The surface that the binder comes to cover on its target, a type II toxin-antitoxin system toxin of the PemK/MazF family from Pseudomonadota, is made up of a β-strand and the helices and loops around it. It presents a mixture of hydrophobic and polar groups.

Target sequence: MICDRFDVVAVPFPVGAVTPTGRRPALALTTRTLNLAQGHTVFAMITSAETAGWATDITVADLGAAGLPAPSVVRLKLFTLDNAVPLGRLGTLAKKDAKAVRRALREALGEDD

Starting sequence of the 82-residue minibinder: GFEDVDEYETENMKLVVDREEGIVFLFVYNVEVNGNKIDIFFIFSLKKFKELFGDKTLEEIEEIGEEMAKELIELLQELLKQ

In silico complex, binder last:
């Protein structure tokens, strides 16, 4: 499937050497136009707020818009996924959550302006 | 090559080939960005991975993975300027 920027989707996630046994929500970071042109989409991992331990985790404030059933954070664990692999769309980040993620990415990856 | 392994790991890279699900995970660790170290990984269909890396050694895959991680960071940095 081709994701739009800040869609929340279910993806397979590796849990060890044997098989990926988990399916996790993930956040699309790249625009639909780029995703289509490249054949893959860039994501950040979404995980439970109960296991939050990274200083850069971003709490998802509007879980309903994101399609997330429980308290969750966006973790800056970045990955690409071939467009054939995503398992389904759960929702899309609300504007305030998308803005928080953009700020955190800029702080972690970008210039200090 | 990757056809000979289900898992391969170095200090800075891990490759996991899930042949039952038809998915390949390529982890690139310790990527330095803006004074931070981050981990980046790539998830491919097995079909796509064979198209891209089928004739590469595991050492070549690690090298290409590091280049891909740098390119991804540059792409995200450009996107954030918009």
């Amino acid at each position: 499937m081709i994701c739009d920027r800040f869609d929340v989707v279910a993806v397979p996630f590796p849990v060890g050497a044997v098989t990926p046994t988990g399916r996790r929500p993930a956040l699309a970071l790249t625009t639909r136009t780029l995703n289509l042109a490249q054949g893959h989409t860039v994501f950040a991992m979404i995980t439970s707020a109960e296991t939050a331990g990274w200083a850069t985790d971003i709490t998802v404030a509007d879980l309903g818009a994101a399609g997330l059933p429980a308290p969750s954070v966006v973790r800056l664990k970045l990955f690409t996924l071939d467009n054939a692999v995503p398992l389904g769309r759960l929702g899309t980040l609300a504007k305030k959550d998308a803005k928080a993620v953009r700020r955190a990415l800029r702080e972690a990856l970008g210039e200090d302006d | 090559g990757f056809e000979d392994v289900d898992e391969y790991e170095t200090e800075n890279m891990k490759l996991v080939v899930d042949r039952e699900e038809g998915i390949v995970f390529l982890f690139v660790y310790n990527v330095e960005v803006n004074g931070n170290k981050i981990d980046i990984f790539f998830i491919f269909s097995l079909k796509k991975f064979k198209e891209l890396f089928g004739d590469k050694t595991l050492e070549e895959i690690e090298e290409i993975g590091e280049e891909m991680a740098k390119e991804l960071i540059e792409l995200l940095q450009e996107l954030l300027k918009q």

All structures and outcomes described here come from computation, and none has been measured experimentally. Each trial makes one or more changes to the best binder so far, called the reference, and is compared with it. The first reference is the starting design, which cannot be placed on the target with confidence.

## Trial 1: I40->V

The predicted binding verdict for I40->V, in strand 6 of the binder, is steady. The side chain loses one carbon and stays β-branched. Neither design has a reliable position on the target, so there are no contacts to compare. The change is not kept.

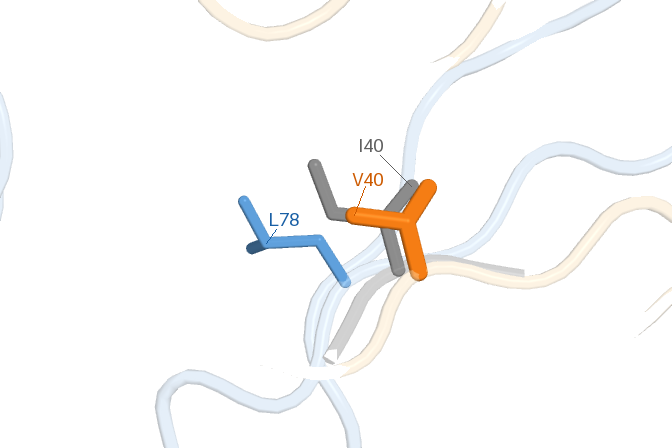
I40->V beside target L78, with the old side chain in gray, the new one in orange and the target in blue. Each close-up shows one of several predicted models, with close polar atoms joined by dashes; the discussion ignores those that don't recur across predictions.

## Trial 2: L72->V

Think of L72->V, in binder helix 2, as a predicted upgrade to binding. The binder now takes up a defined position, with V72 resting against target V42. Both side chains are hydrophobic, so leucine's particular shape may be the poorer fit here. This variant becomes the reference.

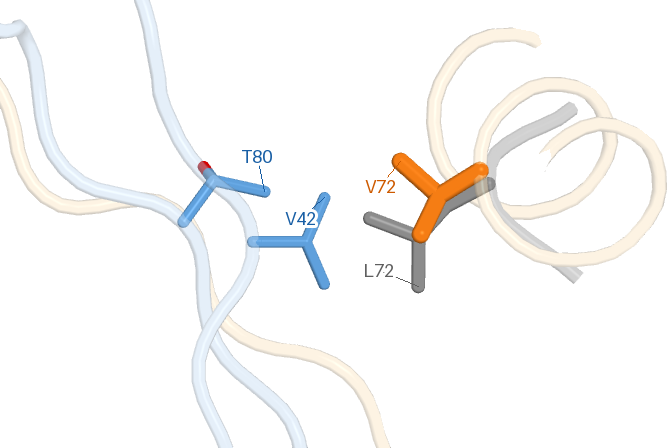
L72->V with target V42 and T80.

## Trial 3: I40->V, I43->V

For binding to the target, I40->V and I43->V in strand 6 are computed to be inconsequential. Position 40 only grazes target L78 either way. V43 loses target F79 but keeps L81, and its backbone hydrogen bonds extend from target T80 to D82. Binder I23, F25 and L76 also gain contacts, without a net benefit. The reference stands.

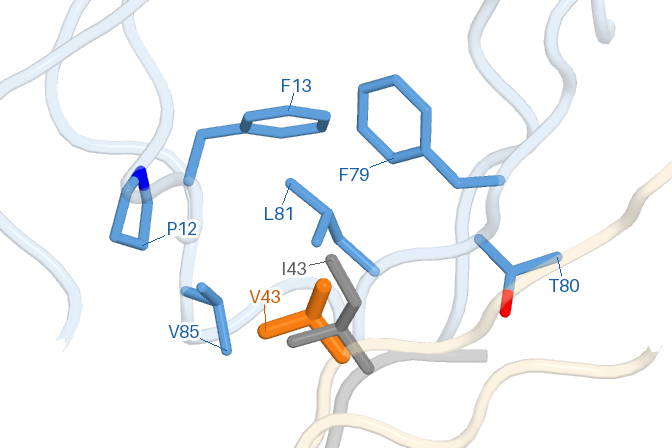
I43->V with target F79, T80, L81 and nearby residues.

## Trial 4: F27->V, V33->M, F41->N

Once F27->V, V33->M and F41->N are in strands 3, 4 and 6, affinity is expected to be lower. The binder's placement becomes uncertain. In the reference, F27 has no lasting contact, V33 touches target L109, and F41 lies against target F13, K77 and F79. Trading that last ring for a small amide is a plausible cause, though it is not isolated. All three changes are dropped.

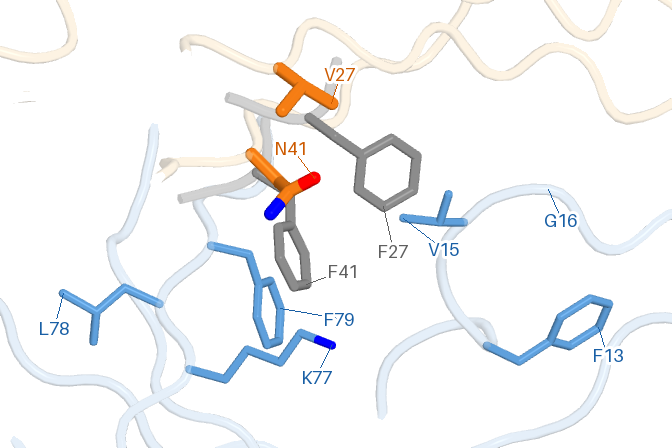
F41->N and F27->V with target residues including F13, K77 and F79.

## Trial 5: L80->K

The L80->K variant, altered near the end of helix 2, looks like a worse binder than the reference in the prediction. Binder L80 nestles among target R102, L105 and R106, and its backbone hydrogen-bonds to R106. With lysine, no dependable complex emerges, perhaps because a positive charge replaces hydrophobic packing beside two arginines. Leucine stays.

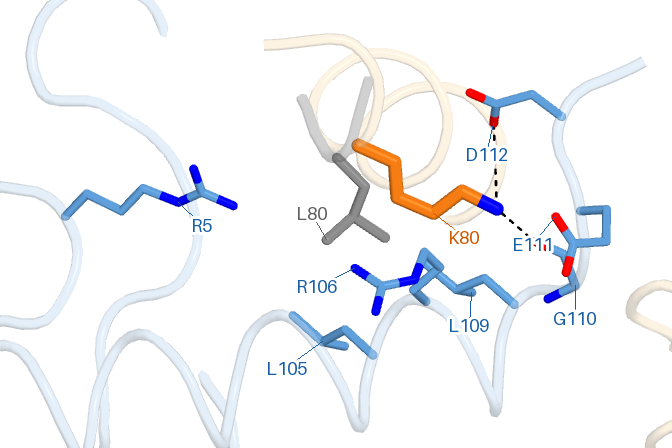
L80->K with target residues including L105, R106 and L109.

## Trial 6: L79->F

On this prediction, L79->F in helix 2 would make binding weaker. Binder L79 sits against target T30 and L34, whereas the variant has no well-defined binding position. Hydrophobicity alone seems insufficient, and the rigid ring may not fit the space that leucine fills. The change is discarded.

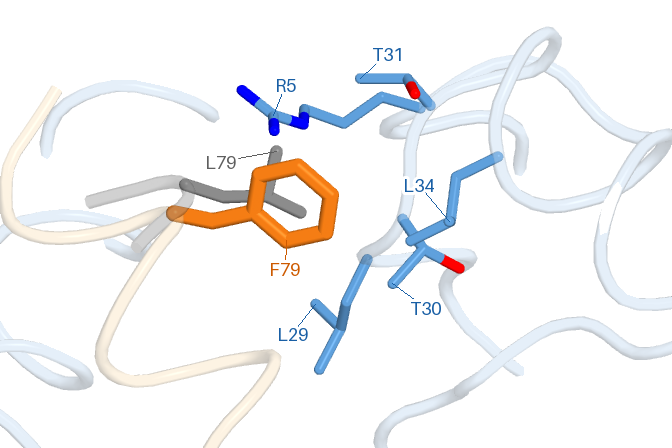
L79->F with target R5, L29, T30, T31 and L34.

## Trial 7: F42->H, M68->K

The predicted verdict for F42->H in strand 6 with M68->K in helix 2 is greatly improved binding. Where F42 simply leans on target T80, H42 forms a hydrogen bond to it. K68 brushes target H40, whereas methionine has no regular partner. Binder I23 and F25 also settle onto target P12 and F13. A polar ring plausibly suits the threonine, but the two changes cannot be credited separately. Both are carried forward.

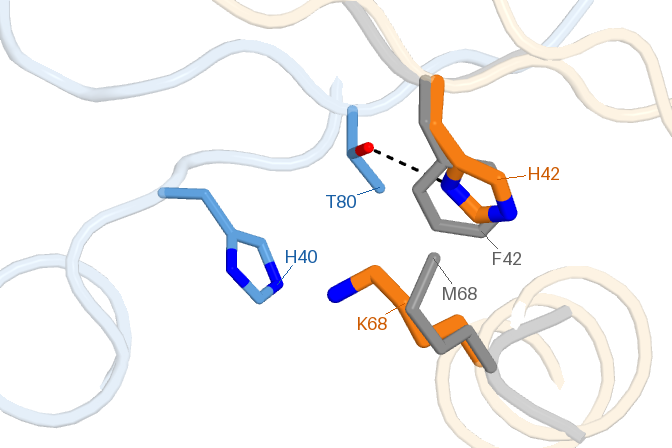
F42->H and M68->K with target H40 and T80.

## Trial 8: L79->T

L79->T in helix 2 amounts to a downgrade in modelled binding. Leucine's packing against target T30 and L34 gives way to glancing contacts with target R5, L34 and R102. Together with the phenylalanine result, this suggests a site that prefers leucine's size and shape as well as its nonpolar character. The reference is retained.

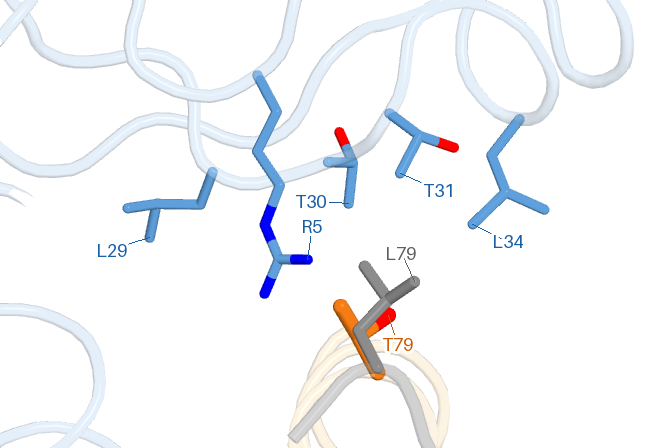
L79->T with target R5, L29, T30, T31 and L34.

## Trial 9: F41->Y, K68->Y

For binding to the target, F41->Y in strand 6 and K68->Y in helix 2 are predicted to be harmful. Y41 preserves the backbone hydrogen bonds to target L78 and T80 but loses target P14, and Y68 gives up the light contact with target H40. Binder I23 and I40 also part from target P12 and L78. The added hydroxyl at 41 may disturb the fit, although either change could be responsible. Neither is kept.

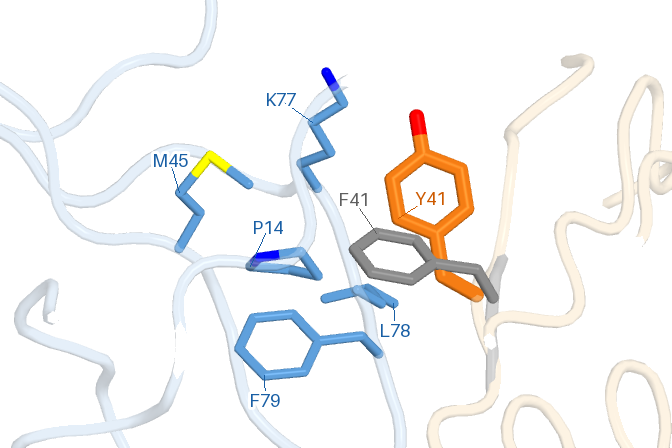
F41->Y with target P14, M45, K77, L78 and F79.

## Trial 10: I40->V, H42->Y, Q77->N

With I40->V and H42->Y in strand 6 and Q77->N in helix 2, expected affinity is much lower. The binder can no longer be positioned reliably. In the reference, I40 meets target L78, H42 hydrogen-bonds to target T80, and Q77 hydrogen-bonds to the backbone of target L109. A bulkier tyrosine and a shorter asparagine could each put a bonding group out of place. The set is dropped.

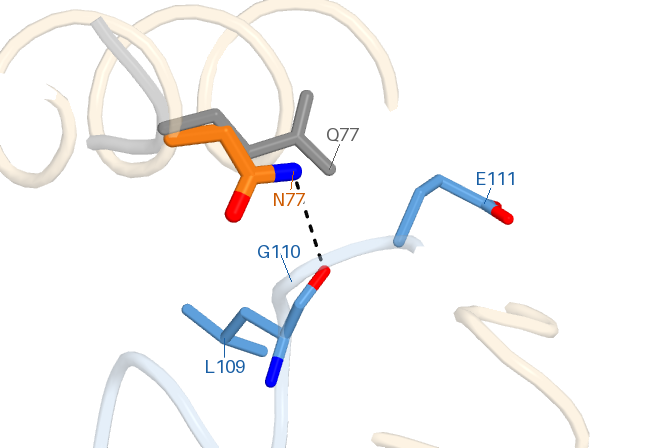
Q77->N with target L109, G110 and E111.

## Trial 11: I43->V, K48->R, V72->M

The variant with I43->V in strand 6, K48->R in helix 1 and V72->M in helix 2 is modelled as a better binder than the reference. M72 keeps target V42 and also reaches L78 and T80. V43 loses target F79 while retaining its backbone bonds, and R48 touches target D82 as lysine does. Binder F41 and F44 gain target M45 and D82, respectively. Methionine's flexible reach is an attractive explanation, but it is not tested alone. All three changes enter the reference.

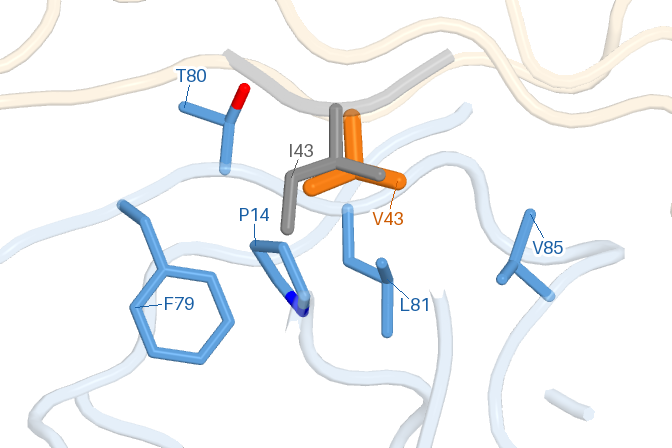
I43->V with target P14, F79, T80, L81 and V85.

## Trial 12: F41->I, F44->M, L75->V

On this prediction, F41->I and F44->M in strand 6, with L75->V in helix 2, would weaken binding. I41 keeps the backbone bonds but loses the ring's packing against target M45, K77 and F79. Contact thins between position 44 and target D82, and between position 75 and target T30 and L34. Binder I23 and I40 lose packing too. Backbone pairing apparently cannot make up for reduced side-chain coverage, and the reference stands.

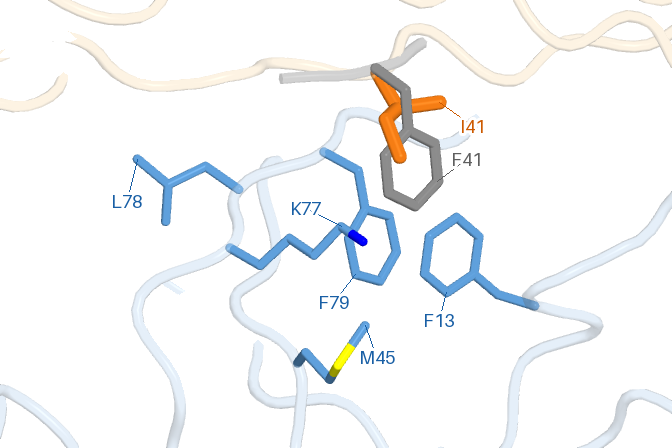
F41->I with target F13, M45, K77, L78 and F79.

## Trial 13: F27->Y, L75->Y

For F27->Y in strand 3 with L75->Y in helix 2, the computed verdict is sharply worsened binding. Position 27 loses a faint contact with target P14. Y75 hydrogen-bonds to target Q38 but leaves T30 and L34, and binder F41 loses target M45. The new polar bond may be a poor exchange for leucine's packing, though each tyrosine's share is unknown. Both are discarded.

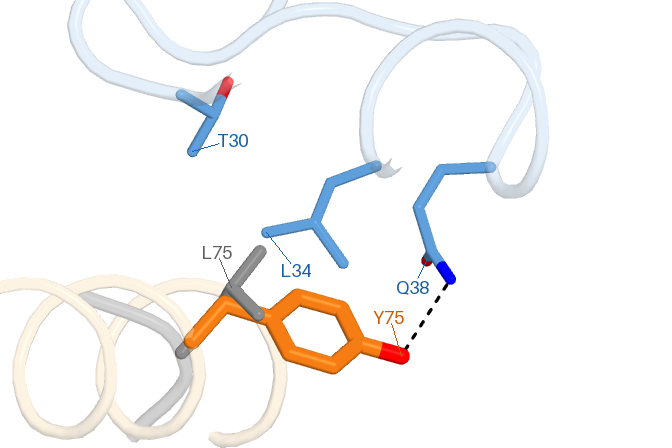
L75->Y with target T30, L34 and Q38.

## Trial 14: E67->Q

Think of E67->Q in helix 2 as neutral for predicted binding. Neither residue makes a persistent contact with the target, which may be why removing the charge matters little. Elsewhere, binder F41 exchanges target M45 for F13. The change is not adopted.

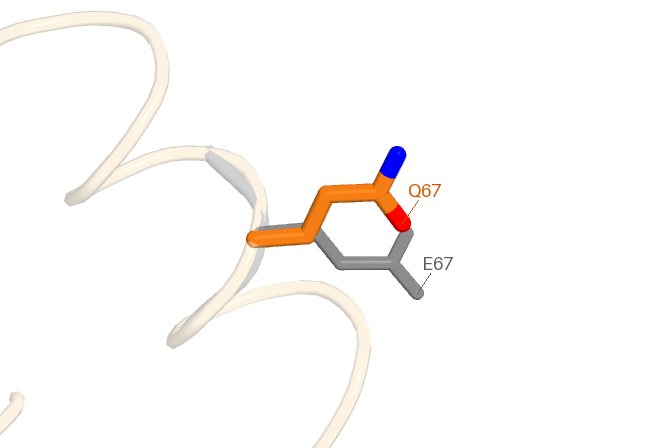
E67->Q, with no target residue near enough to be drawn.

## Trial 15: Y8->A, I40->V

For binding to the target, Y8->A in strand 1 and I40->V in strand 6 are predicted to be beneficial. Position 8 has no stable target contact before or after, and position 40 stays against target L78. Binder D18 gains contact with target T19, and binder D39 a backbone hydrogen bond to target K77. The changed residues' own contacts do not explain the gain, which may reflect a small repositioning. Both changes are carried forward.

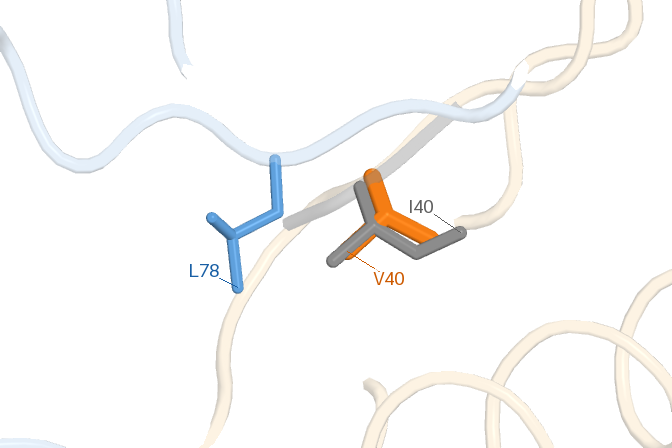
I40->V beside target L78.

## Trial 16: N30->G, E67->Q

Once N30->G in a loop and E67->Q in helix 2 are in the sequence, expected affinity is about the same. Neither position engages the target consistently in either design. Binder K68 picks up target T80 with no evident benefit, and the reference remains.

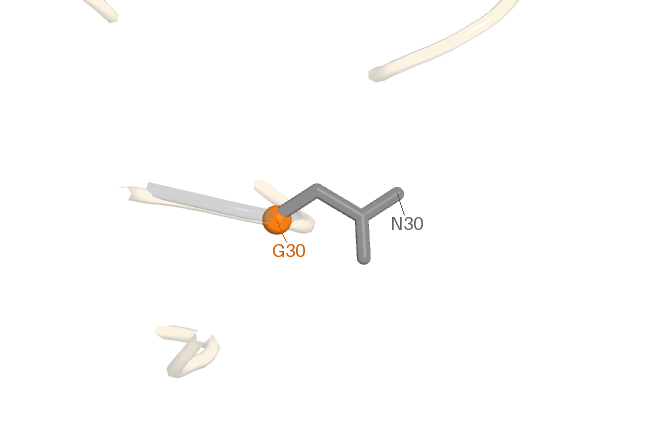
N30->G, with no target residue within drawing range.

## Trial 17: E66->K, M72->L

The variant with E66->K and M72->L, both in helix 2, is modelled as a far worse binder than the reference. Position 66 has no regular target partner either way. L72 retains target V42, L78 and T80 but loses F79, and binder D18, V33 and D39 lose contacts as well. As in trial 2, leucine's shape may sit awkwardly here, although the charge reversal could contribute. Neither change is kept.

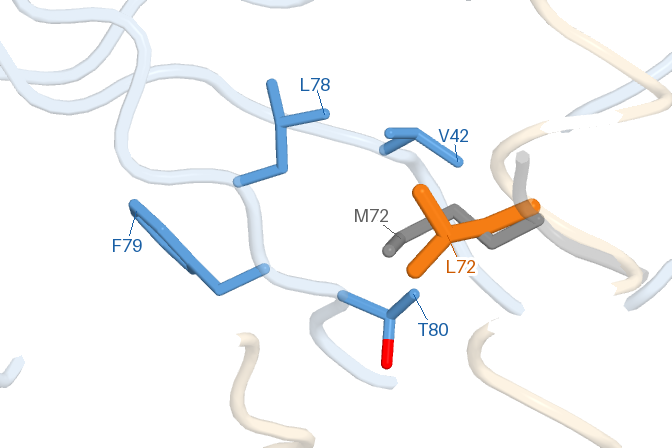
M72->L with target V42, L78, F79 and T80.

## Trial 18: N34->Q, L76->F, L79->E

On this prediction, N34->Q in a loop, with L76->F and L79->E in helix 2, would make binding much weaker. No trustworthy placement remains. In the reference, N34 hydrogen-bonds to the backbone of target L109, L76 lies against target L29, V42 and L109, and L79 covers target T30 and L34. A longer amide, a bulky ring and a charge could each upset these contacts. The set is dropped.

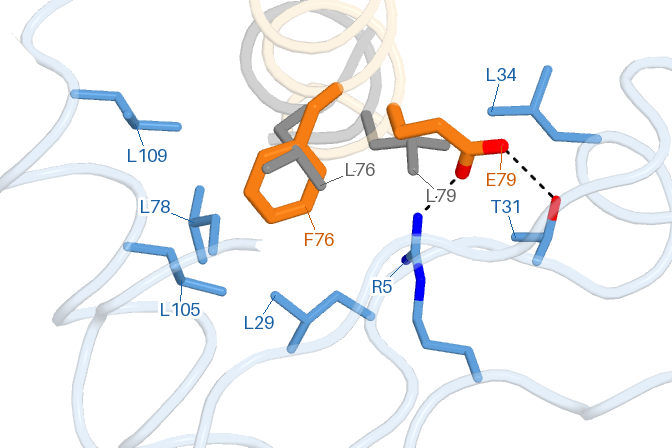
L76->F and L79->E with target residues including L29, L34 and L109.

## Trial 19: F25->W, I73->Y

The predicted verdict for F25->W in strand 3 with I73->Y in helix 2 is worsened binding. W25 adds target P12 to F13, P14 and P20, and Y73 firms up slight contacts with target L78 and L109. Other gains include a salt bridge from binder R48 to target D82, but binder D18, V33 and D39 lose their contacts. The larger rings may shift the binder at a cost that outweighs the added packing. The reference is retained.

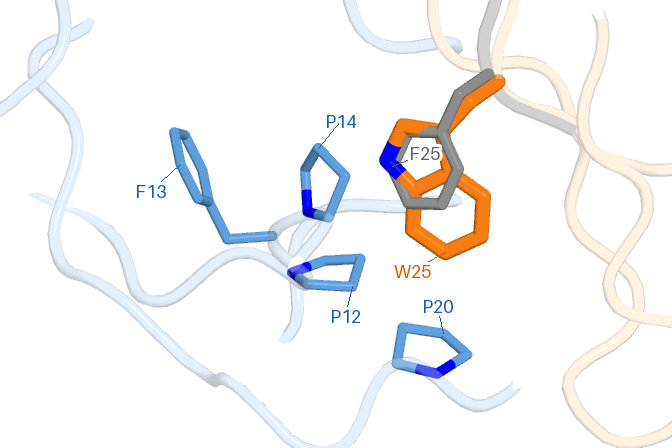
F25->W with target P12, F13, P14 and P20.

## The final design and what the target favors

The best design is that of trial 15, carrying Y8->A, I40->V, F42->H, I43->V, K48->R, M68->K and L72->M. It is predicted to bind far better than the start, with a confidently modelled interface.

Final sequence: GFEDVDEAETENMKLVVDREEGIVFLFVYNVEVNGNKIDVFHVFSLKRFKELFGDKTLEEIEEIGEEKAKEMIELLQELLKQ

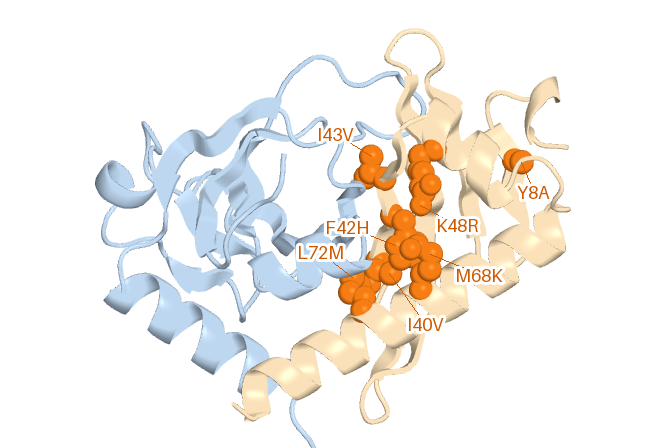
The final complex, with the target in pale blue, the binder in pale orange and side chains that differ from the start as orange spheres.

The predictions favor a binder strand whose positions 41 and 43 pair with the backbone of target L78, T80 and D82. The preferred designs have phenylalanine at 41, against target F13, K77 and F79, and histidine at 42, hydrogen-bonded to target T80. Valine suffices at 40 and 43. Nearby, binder I23, F25 and F27 give hydrophobic cover to the target loop from P12 to P14.

Along binder helix 2, the predictions favor aliphatic packing: a flexible methionine at 72, leucines at 75 and 79 over target T30 and L34, leucine at 76 against target L29, V42 and L109, and leucine at 80 beside target L105. The amides of binder N34 and Q77 add hydrogen bonds to the backbone of target L109.

On the evidence of single changes, the predictions disfavor leucine at binder position 72, phenylalanine or threonine at 79, and lysine at 80. Less certainly, because the changes come in groups, they also disfavor replacing binder F41 or H42 and introducing aromatic rings at 73, 75 or 76.